# Fitting a minibinder to a DUF4274 protein

How does a binder grip a surface where charged and polar groups mingle with exposed hydrocarbon? Covering nonpolar atoms is generally favorable, but stripping water from a polar group costs energy unless it gains a new partner. A largely helical site on a DUF4274 domain-containing protein from Roseobacteraceae poses this problem to an 82-residue minibinder.

Target: MQAFDWSTGTETEHLDLARDAPPEDLPHLARSYDWSMYPETVLGWVMAQKGIDLGAALEVFFNGEPERFNYMRKHDVPEEYHGAARVLDNICLRVNSGFYLAYPHQDVAARKRVARWLEYQQCDREEGRRGRWILDETILSTLLEDTLRFDRSEEDERYFDEPSLMRDLFSPIMELELSRRIMRMLPIKPR

Starting binder: MTRKQAREELLKIDPDAAMMIKVFEYAVKHVITSEDFDPNNLEEGLEYALSSIKGLDSFDKNNPKQLALLRELFLIYVRGER

The predicted pose of the binder on its target:
């Protein structure tokens, strides 16, 4: 558990603490690190480490709030967020290249956000629009399928029982066979 | 030098570098297809691609042979060569 108050301290102090942390603690550190502090330096280093699994990487990615900048030109992103955007670039590239490994039953706390992001990518293709961060849908759909089969909770059941589930989540995607077929058929390439 | 030859030379320096090379190549492809890519300022593009692998175990910022090979691989992609 954290023994240090991350809300105080310098950029160098945060980096040193991350480098000194046991490797097995790095996924939790990454998931909990406050992006208002020093994301480029600290998360830039942490997210390059071997011990970071795909579930952690996706949660960290969405903690960086990519939706804020996904449809901005790079020079329109406020300068103070260029470092955060670079971290998002690198996570995205590493997800798509297979750098982050997937494990059975790994903690994919961001599964609703992953499903929403896939919906955005579907809409983008239909409208001829391209976001900055395009995640590999084969990788992500496989991850969602595995999570849905093994890790159903009361919260997940309520989420899927809500009215307009189709608008809030990929309800047909939650039916594993249909979800896999749709995601396999969608191109990743921009138009 | 071809892309294959550059990869083979990088693997001679570090046999465990396959994933690092793959990440770098993905970053290079992203950079050279970007609307913001400036073919007259290759150093900015190279630095962007190198940032994708900083911190990876197989990347050694103090190895000039490795850096030269990564730069050559980047240039092969920029020139559209195989």

However reasonable they look, all structures and binding effects here are computed rather than measured. Each step mutates the parent, the best design so far. Residues belong to the binder unless assigned to the target.

## Step 1: Leu56Gln

Loop residue Leu56 rests against target Ala48 and Phe99. With glutamine, predicted affinity rises, and this variant becomes the parent. Gln56 keeps only the phenylalanine contact, but the binder shifts and Ser51 gains a hydrogen bond to target Asn90, so the benefit may be indirect.

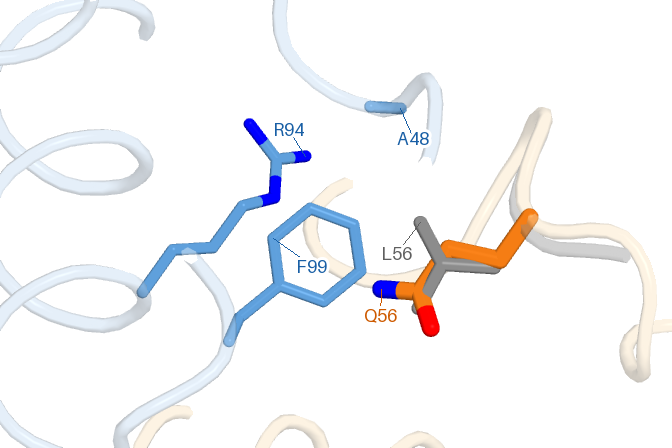
Leu56Gln, with the old binder overlaid on the new pose: old side chain gray, new orange, and target Ala48, Arg94 and Phe99 blue. These views use one predicted model apiece and draw its polar contacts as dashes; only those that persist from model to model count as bonds in the text.

## Step 2: Lys29Glu/His30Trp

In helix 2, Lys29 has no lasting target partner, while His30 hydrogen-bonds to target Lys74. The pair is predicted to improve binding and is carried forward. The pose shifts, Trp30 lies against target Asp89 and Leu93, and Glu29 stays free. The broad indole plausibly helps, although neither mutation is tested alone.

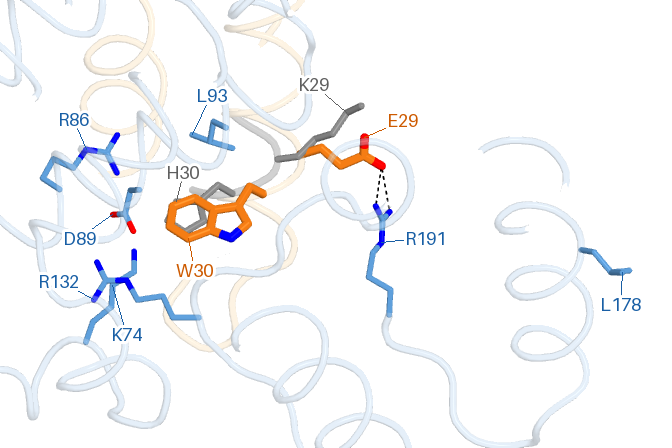
Lys29Glu/His30Trp with target Lys74, Asp89 and Leu93.

## Step 3: Ser51Trp

Ser51, in helix 3, hydrogen-bonds to target Asn90 through both side chain and backbone. Tryptophan ranks lower. It reaches target Glu40 and Arg86 and keeps the backbone bond, but the added surface apparently fails to repay the lost hydroxyl.

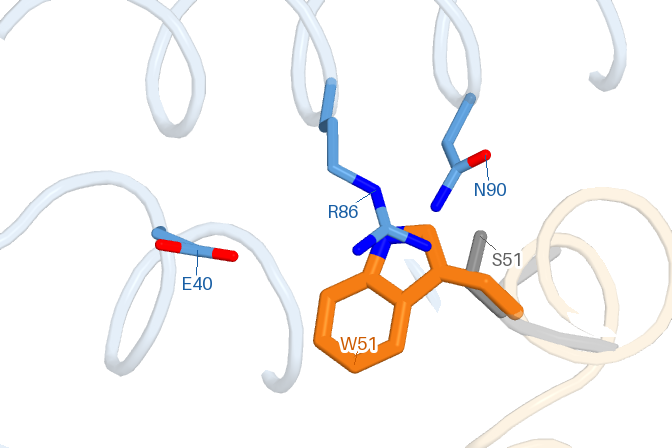
Ser51Trp with target Glu40, Arg86 and Asn90.

## Step 4: Tyr26Ile/Asp57Gly

Tyr26, in helix 2, covers target Asn96 and Ser97, and loop residue Asp57 grazes target Lys50. Predicted affinity falls sharply. Ile26 reaches only target Ser97, and Gly57 holds no contact. Losing the ring, loosening the loop, or both could be responsible.

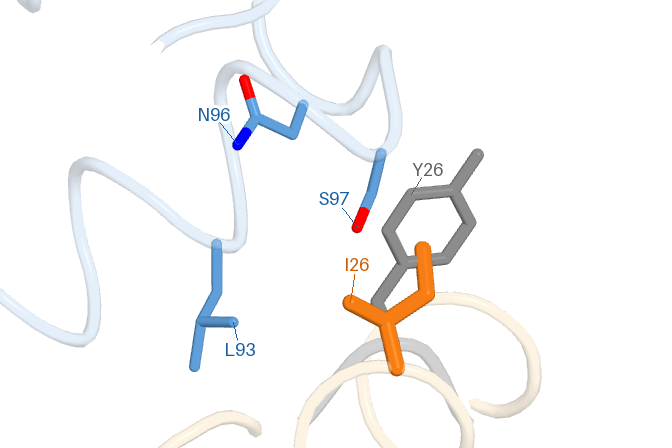
Tyr26Ile with target Leu93, Asn96 and Ser97.

## Step 5: Lys22Asn/Ala27Val

On helix 2, Lys22 leans on target Ser97 and hydrogen-bonds to its backbone, while Ala27 brushes target Leu93. The calculation strongly disfavors this pair. Val27 meets that leucine, but Asn22 loses hold of the target, probably because it is too short. Ser51 also loses its backbone bond.

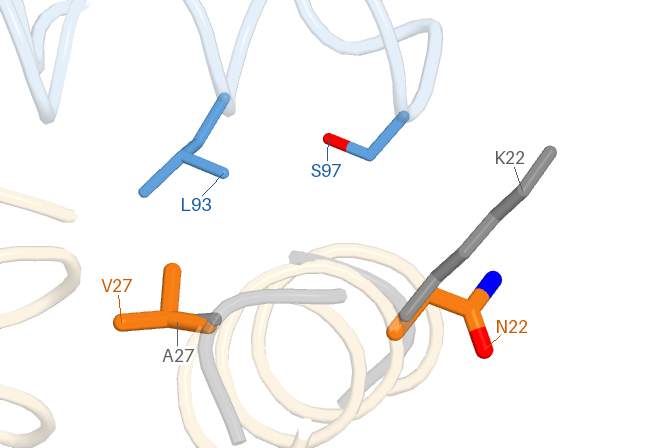
Lys22Asn/Ala27Val with target Leu93 and Ser97.

## Step 6: Met19Leu/Tyr26Ser

Met19, in helix 2, lies across target loop residues Gly98 and Phe99, and Tyr26 across target Asn96 and Ser97. The variant ranks far lower. Leu19 retains only target Phe99, and Ser26 hydrogen-bonds to target Ser97. That bond seems a poor exchange for reduced packing at both positions.

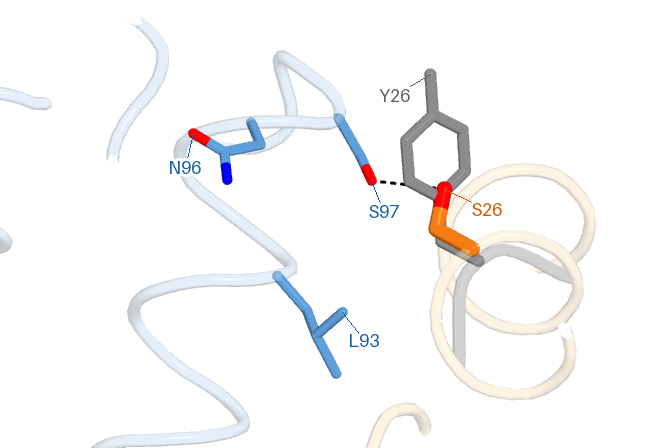
Tyr26Ser with target Leu93, Asn96 and Ser97.

## Step 7: Val23Ala/Tyr26Glu

Val23 contacts target Phe99, about a helical turn from where Tyr26 meets target Asn96 and Ser97. These mutations are predicted to be severely damaging. No reliable pose emerges, so lost nonpolar surface is only a possible explanation.

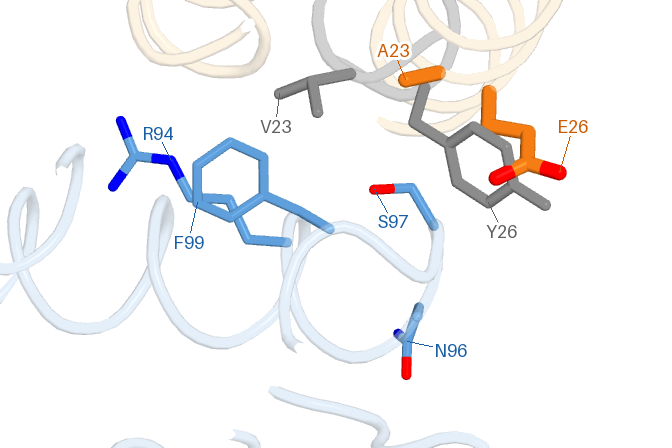
Val23Ala/Tyr26Glu with target Asn96, Ser97 and Phe99.

## Step 8: Trp30Leu

Trp30 spans target Asp89 and Leu93. Leucine is predicted to impair binding. It keeps only the Leu93 contact, the binder moves, and Asp36 leaves target Lys74. The branched shape may seat the helix less well.

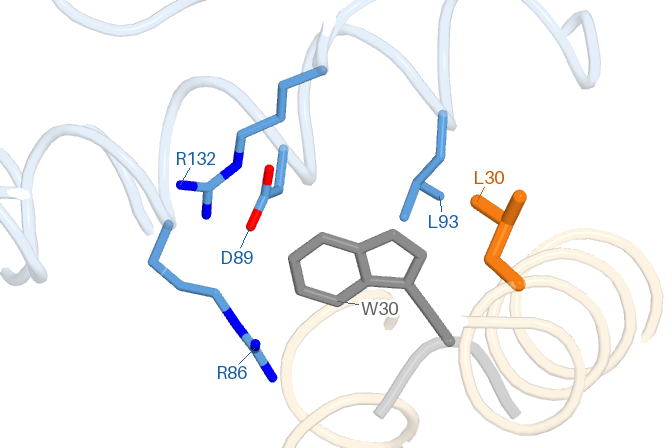
Trp30Leu with target Asp89 and Leu93.

## Step 9: Met19Asn/Val23Met

Met19 and Val23 share target Phe99, with Met19 also covering target Gly98. A steep fall in predicted affinity follows. In a shifted pose, Met23 reaches target Leu93, Arg94 and Phe99, but Asn19 merely skims target Lys50, and Lys22 releases target Ser97. These losses likely outweigh the new packing.

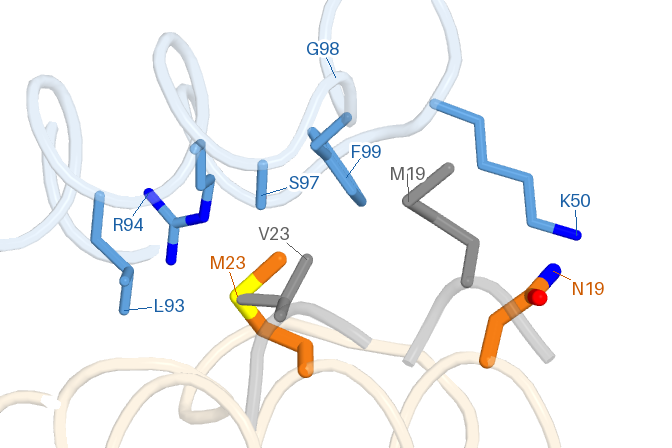
Met19Asn/Val23Met with target Lys50, Leu93, Arg94, Gly98 and Phe99.

## Step 10: Trp30Asn

Asparagine replaces the indole lying on target Asp89 and Leu93. It is predicted to be tolerated, with little change, and the parent stays. Asn30 scarcely reaches target Leu93, so contacts do not explain why it fares better than leucine. Bulk here appears dispensable.

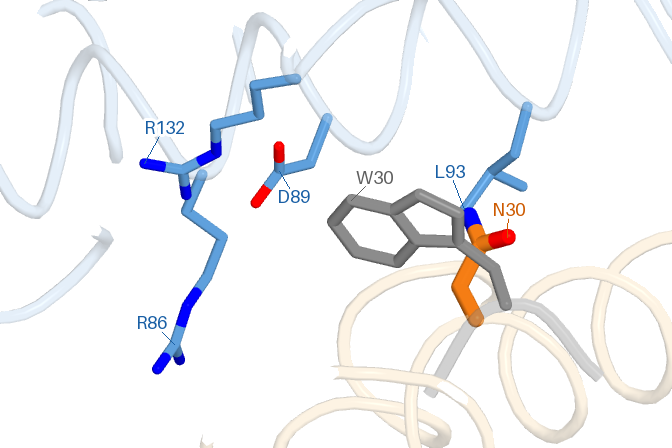
Trp30Asn with target Asp89 and Leu93.

## Step 11: Trp30Phe/Gln56Ile

In the parent, Trp30 touches target Asp89 and Leu93, and Gln56 now touches target Ala48 as well as Phe99. Predicted affinity holds about level, and neither mutation is kept. Despite a shift in pose, Phe30 preserves both partners, suggesting that a smaller ring can serve. Ile56 retains only target Phe99.

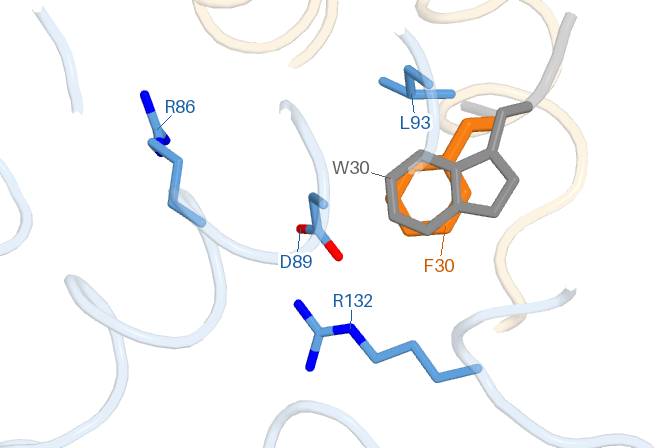
Trp30Phe with target Asp89 and Leu93.

## Step 12: Ser52Lys

The backbone of Ser52, in helix 3, hydrogen-bonds to target Arg94. Lysine is heavily disfavored by the calculation. The binder's placement becomes uncertain, but a long cation beside that arginine could bring crowding and repulsion.

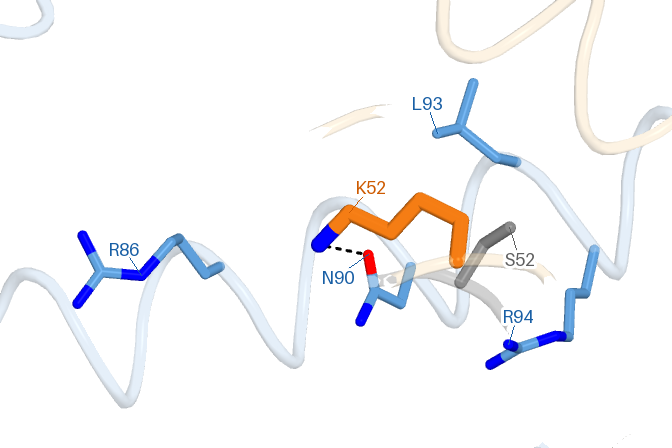
Ser52Lys with target Asn90, Leu93 and Arg94.

## Step 13: Ala27Ile/Tyr48Gln

Ala27 sits just within reach of target Leu93, and Tyr48, in helix 3, rests on target Arg86. Together, the mutations are predicted to impair binding greatly. Ile27 presses on the leucine, Gln48 trades its arginine contact for hydrogen bonds to target Lys74 and Asp89, and Met19 loses target Gly98. Either crowding at 27 or the missing ring at 48 might be the cause.

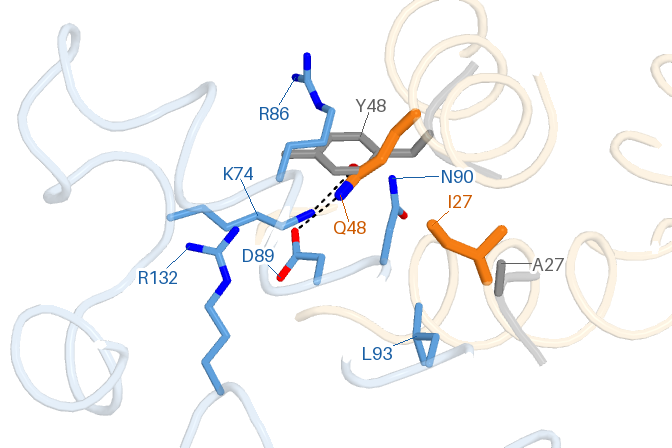
Ala27Ile/Tyr48Gln with target Lys74, Arg86, Asp89 and Leu93.

## Step 14: Ser52Pro/Gln56Met

Ser52 offers target Arg94 a backbone hydrogen bond, while Gln56 adjoins target Ala48 and Phe99. The combination is predicted to be advantageous and becomes the parent. Pro52 keeps the bond and nestles against target Asn90 and Leu93, Met56 lies along target Arg94 and Phe99, and Asp36 gains a salt bridge to target Arg73. Added nonpolar packing probably contributes, though the credit cannot be divided.

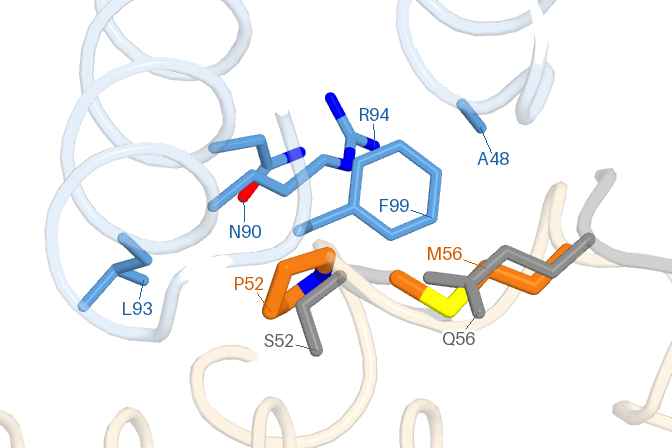
Ser52Pro/Gln56Met with target Asn90, Leu93, Arg94 and Phe99.

## Step 15: Lys22Arg/Asp57Gln

Lys22 bonds to the backbone of target Ser97, and Asp57 now grazes target Gln49. The variant ranks about level with the parent, which is retained. The pose shifts, yet Arg22 makes the same bond, suggesting that either long donor suffices. Gln57 finds no stable partner.

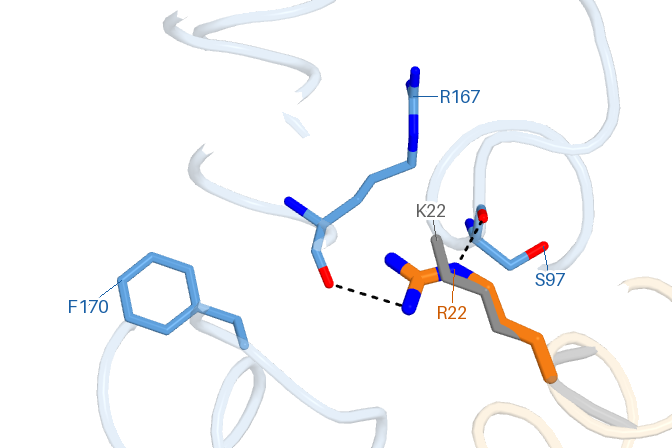
Lys22Arg with target Ser97, the old binder overlaid on the new pose.

## Step 16: Val23Ala/Tyr26Arg

Val23 now contacts target Ser97 and Phe99, and Tyr26 covers target Leu93, Asn96 and Ser97. Predicted affinity falls markedly. Ala23 loses the phenylalanine, while Arg26 bonds to the backbone of target Asn96 and pairs with target Asp136. These polar links, which compete with water, seemingly cannot replace the lost packing.

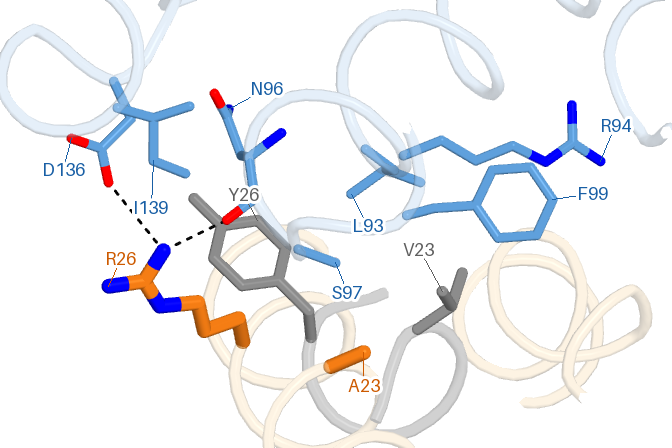
Val23Ala/Tyr26Arg with target Asn96, Ser97, Phe99 and Asp136.

## What the target asks of a binder

The best design comes from step 14. It carries Lys29Glu/His30Trp/Ser52Pro/Leu56Met, ranks far above the start, and has a confidently modelled interface.

Final binder: MTRKQAREELLKIDPDAAMMIKVFEYAVEWVITSEDFDPNNLEEGLEYALSPIKGMDSFDKNNPKQLALLRELFLIYVRGER

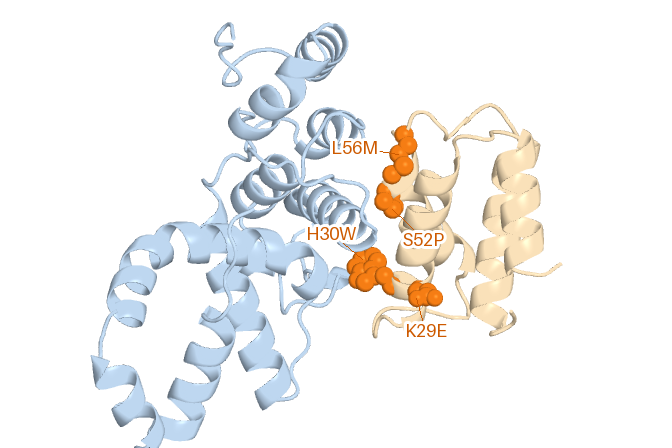
The final complex, with the target pale blue, the binder pale orange, and side chains that differ from the start as orange spheres.

On helix 2, the predictions favor nonpolar Met19 and Val23 against target Phe99, a long hydrogen-bond donor at 22 for the backbone of target Ser97, aromatic Tyr26 over target Leu93, Asn96 and Ser97, and small Ala27. All these preferences are inferred from paired mutations. Position 30 accepts tryptophan, asparagine and apparently phenylalanine, but leucine less well.

On helix 3 and the following loop, they favor Tyr48 against target Arg86, small polar Ser51 at target Asn90, and compact Pro52 together with Met56 around target Arg94. Asp36 and Glu47 add modelled salt bridges to target Arg73 and Arg86, respectively, though neither is varied.

The calculations argue against a bulky ring at 51, a long cation at 52, and giving up tyrosine or nonpolar packing in exchange for new polar bonds.